# Shaping a minibinder against enoyl-CoA hydratase

The target is an enoyl-CoA hydratase, from an enzyme family known for its part in fatty acid breakdown. The site combines loops rich in charged residues with helices and strands that offer aromatic and other nonpolar surfaces.

Target sequence: MSVLVTRDEETGVAVVTLNRPERLNAIDLDAARQLGSVWRELRGDNTVRAVVLTGAGERAFCTGIDRTAEVAQPSSPYSTDDPLIAIGPKANDLWKPVVAAVRGMACGGAFYLLGEAEFVIAAEDATFFDPHTTYGMVSAYESMYLALRMPHGEAARLALMGTAERMSARRAHEIGFVSELTAPGGELAAALRCAETIASFPTEAVQGTVRSLWAAKEATLAQAHSRAPAFVALGNLPPERQAELYTRRRSKDFRVR

Starting binder, 63 residues in three helices: SKAVAQAFNLGMESSFDDPPAFKEELKRETEEVLEAGKAAGGEDALTPAEISLIERIIEKMSQ

Every structure here, and every gain or loss in binding, is a computed estimate rather than a measurement. Each round edits the best design so far, called the reference, and edits always name binder residues.

## Helix 1 and the target's charged loops

Q: After p.Glu13Trp + p.Asp17Gln, does predicted binding go down?

A: Yes, sharply. In helix 1, binder Glu13 forms a salt bridge with target Arg23 but sits near the like-charged Asp66. Tryptophan instead lies against target Arg23, Ala26 and Asp66 through Thr68, and hydrogen-bonds to Thr63. In the following loop, binder Asp17 pairs with target Arg59 and touches Met105, while glutamine finds no steady partner. Losing that anchor may outweigh the new packing.

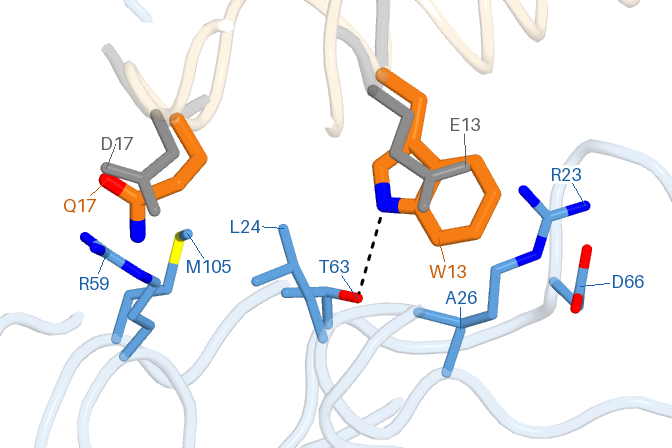
Edits p.Glu13Trp + p.Asp17Gln near target Arg23, Arg59 and Asp66, with old side chains gray, new ones orange and target residues blue. Throughout, dashed lines are the polar contacts of just the one model drawn; only those that persist from model to model count as bonds in the text.

Q: Does p.Glu13His + p.Ile57Trp strengthen binding?

A: No, predicted binding gets much weaker, and the binder cannot be placed reliably. Histidine removes the negative charge facing target Arg23. In helix 3, binder Ile57 rests on target Tyr246, where tryptophan may be too bulky. Either edit could be responsible.

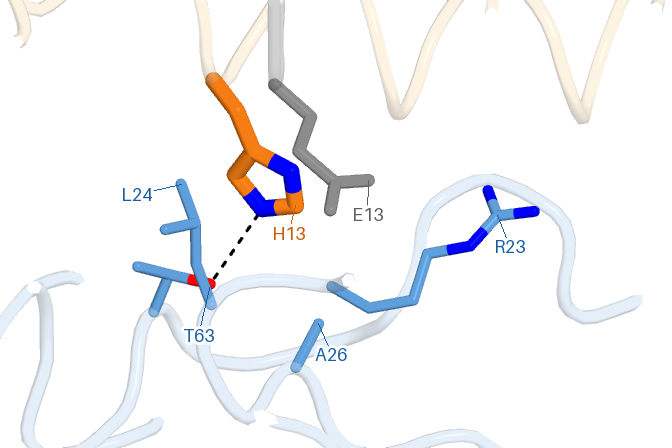
Edit p.Glu13His beside target Arg23, Leu24, Ala26 and Thr63.

Q: Is p.Met12Phe + p.Glu13Gly a stronger or weaker binder than the reference?

A: Far weaker in the prediction, with no dependable bound arrangement. The binder's flexible Met12 fits against target Pro131, Tyr135 and Met137. A rigid ring may suit that surface poorly, and glycine next door may loosen helix 1.

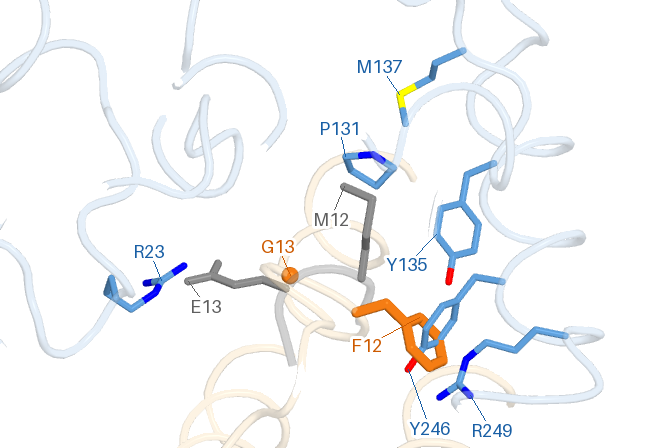
Edits p.Met12Phe + p.Glu13Gly, overlaid on the reference pose, near target Arg23, Pro131, Tyr135 and Met137.

Q: Can you tell whether p.Asn9Asp + p.Lys23Asp damages the interface?

A: Yes, binding is expected to suffer badly. Binder Asn9 in helix 1 touches target Arg67, and binder Lys23 in helix 2 lies near target Lys252. Acids look sensible beside these positive charges, yet the variant has no convincing placement. The contacts do not explain this result.

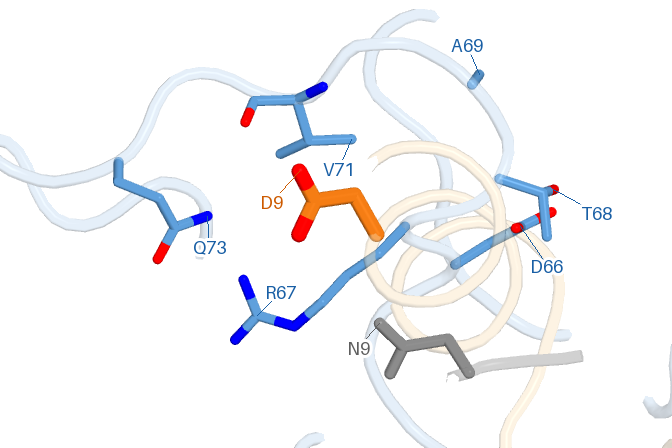
Edit p.Asn9Asp, overlaid on the reference pose, near target Asp66, Arg67 and Thr68.

Q: With p.Gln6Met + p.Leu26Phe, does binding drop?

A: Yes, it is predicted to drop. Binder Gln6 hydrogen-bonds to the backbone of target Thr68, whereas methionine can only lean on that residue. In helix 2, both leucine and phenylalanine touch target Arg23, but the variant loses that arginine's salt bridge to binder Glu13. The new packing may not repay the lost polar contacts.

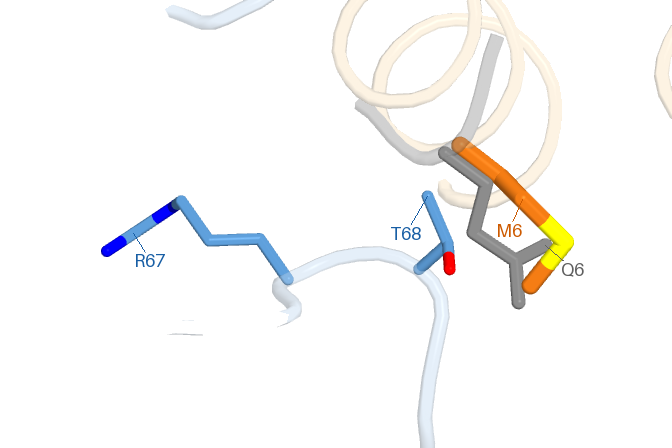
Edit p.Gln6Met beside target Arg67 and Thr68.

## The tyrosine-lined pocket and neighboring arginines

Q: Does p.Lys2Glu + p.Phe8Trp tighten binding?

A: No, modelled binding weakens greatly, and the binder's position becomes uncertain. Binder Lys2 pairs with target Glu70, so reversing its charge invites repulsion. Binder Phe8, also in helix 1, nestles among target Tyr135, Met137, Gln242, Ala243 and Tyr246, a pocket that tryptophan may overfill.

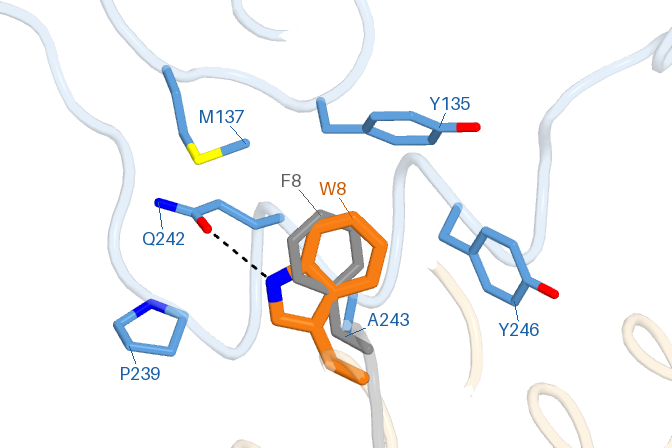
Edit p.Phe8Trp among target Tyr135, Met137, Gln242 and Tyr246.

Q: Is p.Phe8Leu + p.Phe22Leu stronger or weaker than the reference?

A: Much weaker, as computed. Binder Leu8 keeps target Gln242, Ala243 and Tyr246 but no longer reaches Tyr135 or Met137, suggesting an underfilled pocket. In helix 2, binder Leu22 stays on target Leu24 and trades Arg59 for Arg23. Binder Asp17 also switches its salt bridge from target Arg59 to Arg166, so the cost may be spread across the interface.

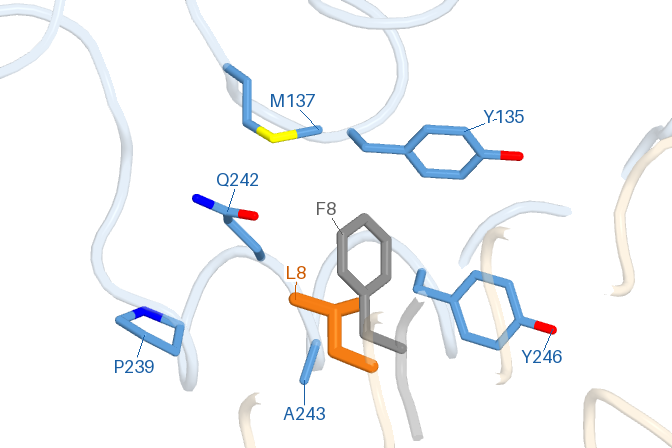
Edit p.Phe8Leu among target Tyr135, Met137, Ala243 and Tyr246.

Q: Would you say p.Asn9Glu + p.Glu25Met harms the interface?

A: No, predicted binding benefits, and this variant replaces the starting design as the reference. Binder Glu9 keeps the contact with target Arg67 and adds a salt bridge, perhaps because glutamate reaches farther than the aspartate tried earlier. In helix 2, binder Glu25 has no lasting partner, while methionine settles against target Glu22 and Arg23. Either gain could matter.

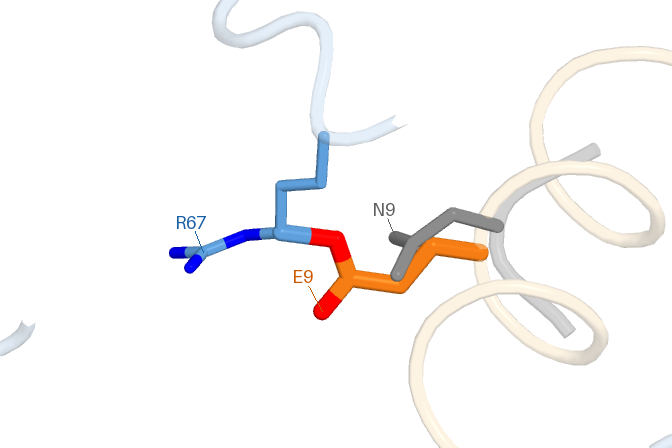
Edit p.Asn9Glu beside target Arg67.

## Along the target's Glu240 helix

Q: After p.Ser1Leu + p.Glu50Asp, does binding fall?

A: Yes, predicted binding falls steeply, leaving no trustworthy pose. At the binder's tip, Ser1 hydrogen-bonds through its backbone to target Glu240. Binder Glu50 in helix 3 lies near that same acid. Leucine keeps the backbone and aspartate keeps the charge, so these contacts leave the large loss unexplained.

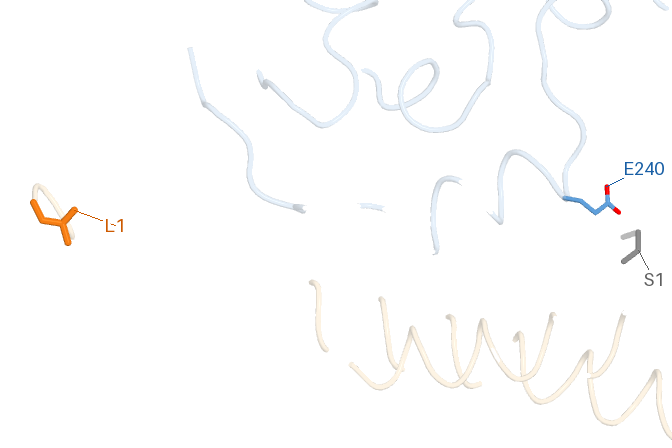
Edit p.Ser1Leu, overlaid on the reference pose, beside target Glu240.

Q: Does p.Leu53Gln + p.Arg56Ile strengthen the binder's hold?

A: No, the predicted hold is far weaker, and the pose is unresolved. In helix 3, binder Leu53 lies across target Glu240, Ala243 and Glu244, while binder Arg56 pairs with target Glu244 and touches Thr247. Making the first polar and the second nonpolar plausibly mismatches both surfaces.

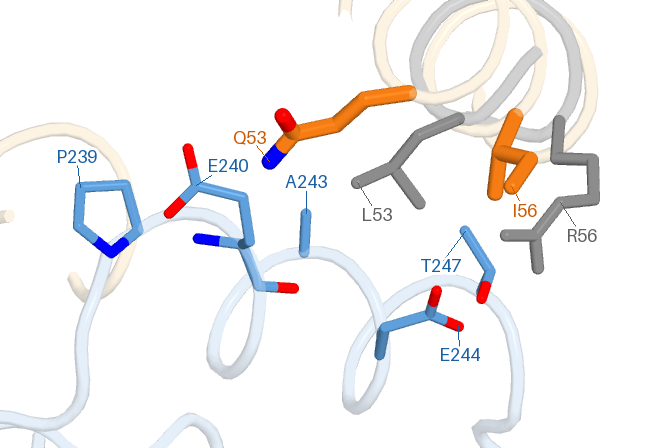
Edits p.Leu53Gln + p.Arg56Ile, overlaid on the reference pose, along target Glu240, Ala243, Glu244 and Thr247.

Q: Does p.Glu13Met + p.Lys60Gln make a stronger or weaker binder than the reference?

A: Stronger, by prediction, and both edits carry forward. Binder Met13 gives up the salt bridge to target Arg23 and rests against Asp66, probably relieving repulsion between two acids. That bridge is evidently dispensable here. In helix 3, binder Gln60 stops packing against target Arg249 but keeps the hydrogen bond to its backbone, along with the Tyr246 and Thr247 contacts. Removing a positive charge near that arginine may also help.

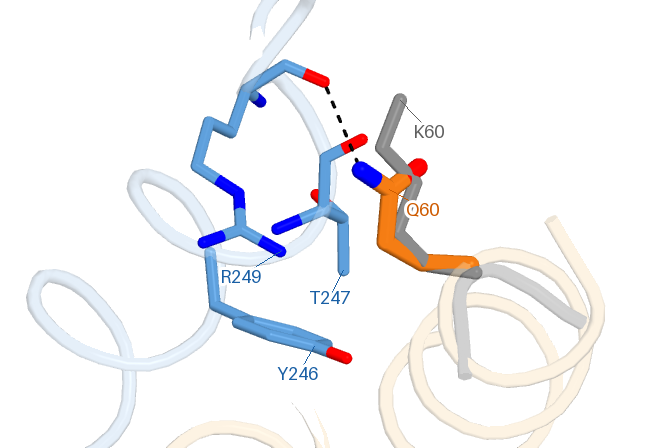
Edit p.Lys60Gln beside target Tyr246, Thr247 and Arg249.

## The central patch and its edges

Q: Can you say whether p.Glu9Trp + p.Pro19Asp damages the interface?

A: No, binding is expected to benefit, and this becomes the reference. Binder Trp9 loses glutamate's salt bridge but spreads over target Ile65, Arg67, Thr68 and Met137, and hydrogen-bonds to the Ile65 backbone. A broad ring with a hydrogen-bond donor seems to suit this surface. In the binder's loop, Asp19 touches target Arg59 as proline does, without a salt bridge. The pairing prevents crediting either edit alone.

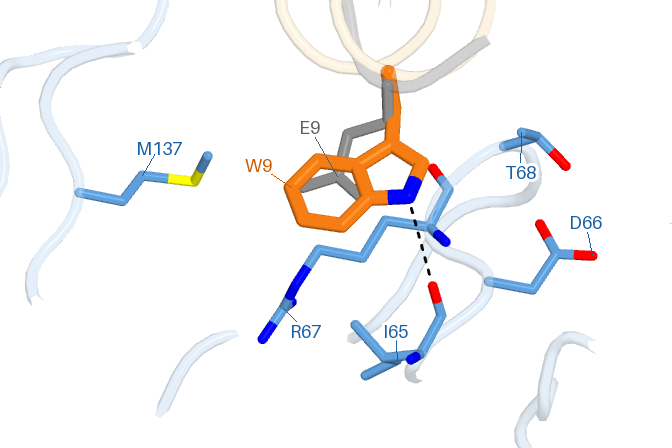
Edit p.Glu9Trp among target Ile65, Arg67, Thr68 and Met137.

Q: Following p.Ser1Leu + p.Phe8Leu, does binding go down?

A: Yes, computed binding goes down. Binder Leu1 touches target Pro239, but the hydrogen bond to Glu240 disappears. Binder Leu8 again falls short of target Tyr135 and Met137, which supports the idea that this pocket needs phenylalanine's reach.

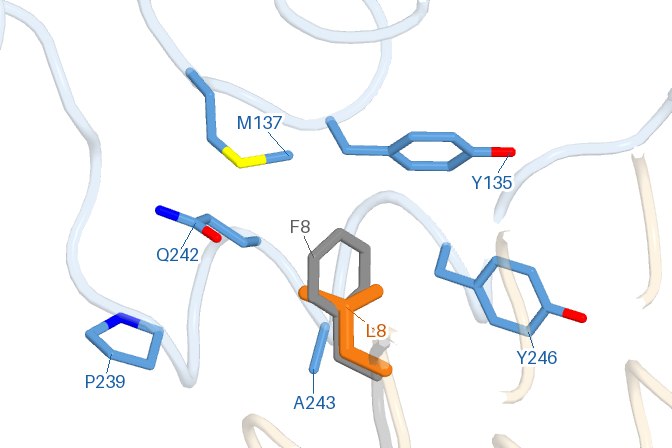
Edit p.Phe8Leu near target Tyr135, Met137, Pro239 and Tyr246.

Q: Does p.Leu10Glu + p.Leu53Val improve binding?

A: No, predicted binding is much weaker, with no reliable placement. Binder Leu10 in helix 1 covers target Thr68, in a loop whose acids may repel glutamate. In helix 3, valine is shorter and less suited to helices than leucine, and may not span target Glu240, Ala243 and Glu244.

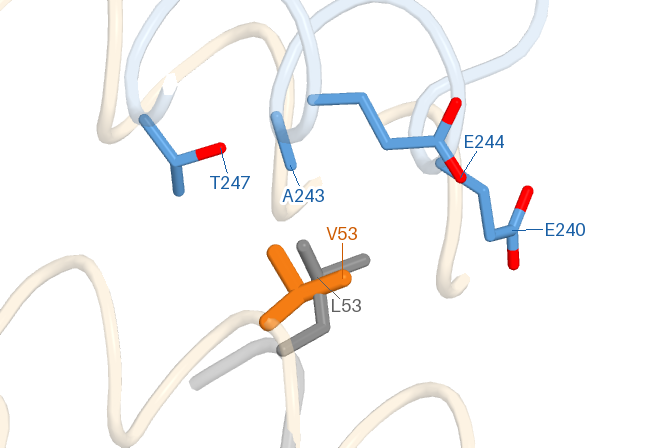
Edit p.Leu53Val, overlaid on the reference pose, near target Glu240, Ala243 and Glu244.

Q: Is p.Phe8Leu + p.Met12Pro stronger or weaker than the reference?

A: Far weaker, as modelled. Binder Leu8 loses target Tyr135, Met137 and Tyr246 while picking up Pro239. Binder Pro12 touches target Tyr135 and Tyr246 but gives up Pro131 and Met137. Proline also lacks the backbone hydrogen that a helix relies on, so it may distort helix 1.

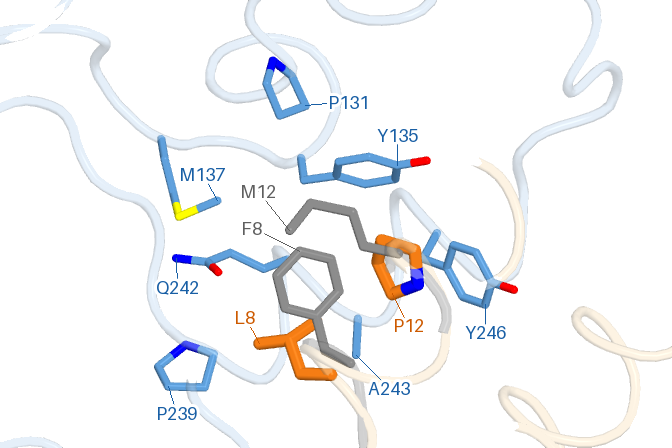
Edits p.Phe8Leu + p.Met12Pro among target Pro131, Tyr135, Met137 and Tyr246.

Q: Would you expect p.Asp19Tyr + p.Glu50Pro to hurt the interface?

A: Yes, predicted binding suffers severely, and no clear pose emerges. Tyrosine replaces a small acid beside target Arg59 with a bulky ring. Proline removes the like charge near target Glu240, but possibly at the price of disrupting helix 3.

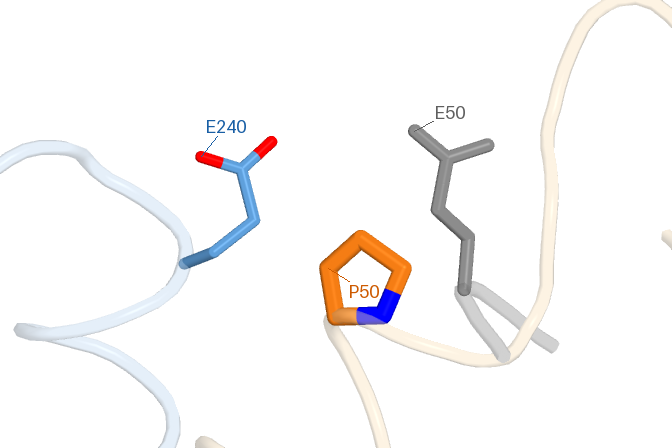
Edit p.Glu50Pro, overlaid on the reference pose, near target Glu240.

## The whole interface

The best design carries p.Asn9Trp + p.Glu13Met + p.Pro19Asp + p.Glu25Met + p.Lys60Gln. It is predicted to bind far better than the start, with a confidently modelled interface.

Final sequence: SKAVAQAFWLGMMSSFDDDPAFKEMLKRETEEVLEAGKAAGGEDALTPAEISLIERIIEQMSQ

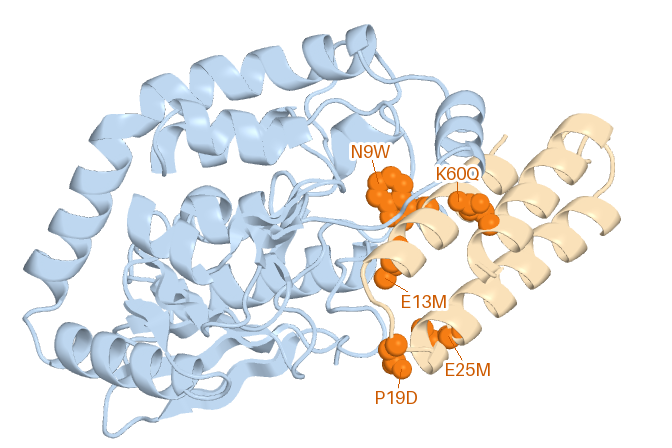
The final complex, with the target pale blue, the binder pale orange and side chains that differ from the start as orange spheres.

The predictions favor a binder with a large nonpolar face on helix 1: Phe8 between target Tyr135 and Tyr246, Trp9 against the target's Ile65 loop, flexible Met12 on target Met137, and uncharged Met13 beside target Arg23. Binder Phe16, never edited, extends this face to target Phe129.

Around that core, the favored design keeps binder Asp17 and Glu29 as acids paired with target Arg59 and Arg23, respectively. On helix 3, nonpolar Leu53 and Ile57 cover the target's Glu240 helix, and neutral Gln60 hydrogen-bonds to the backbone of target Arg249.

The predictions disfavor resizing binder Phe8, making Leu53 shorter or polar, placing new acids near target Glu70, and putting proline or glycine into the helices. Because every edit comes paired with another, each of these preferences remains an inference.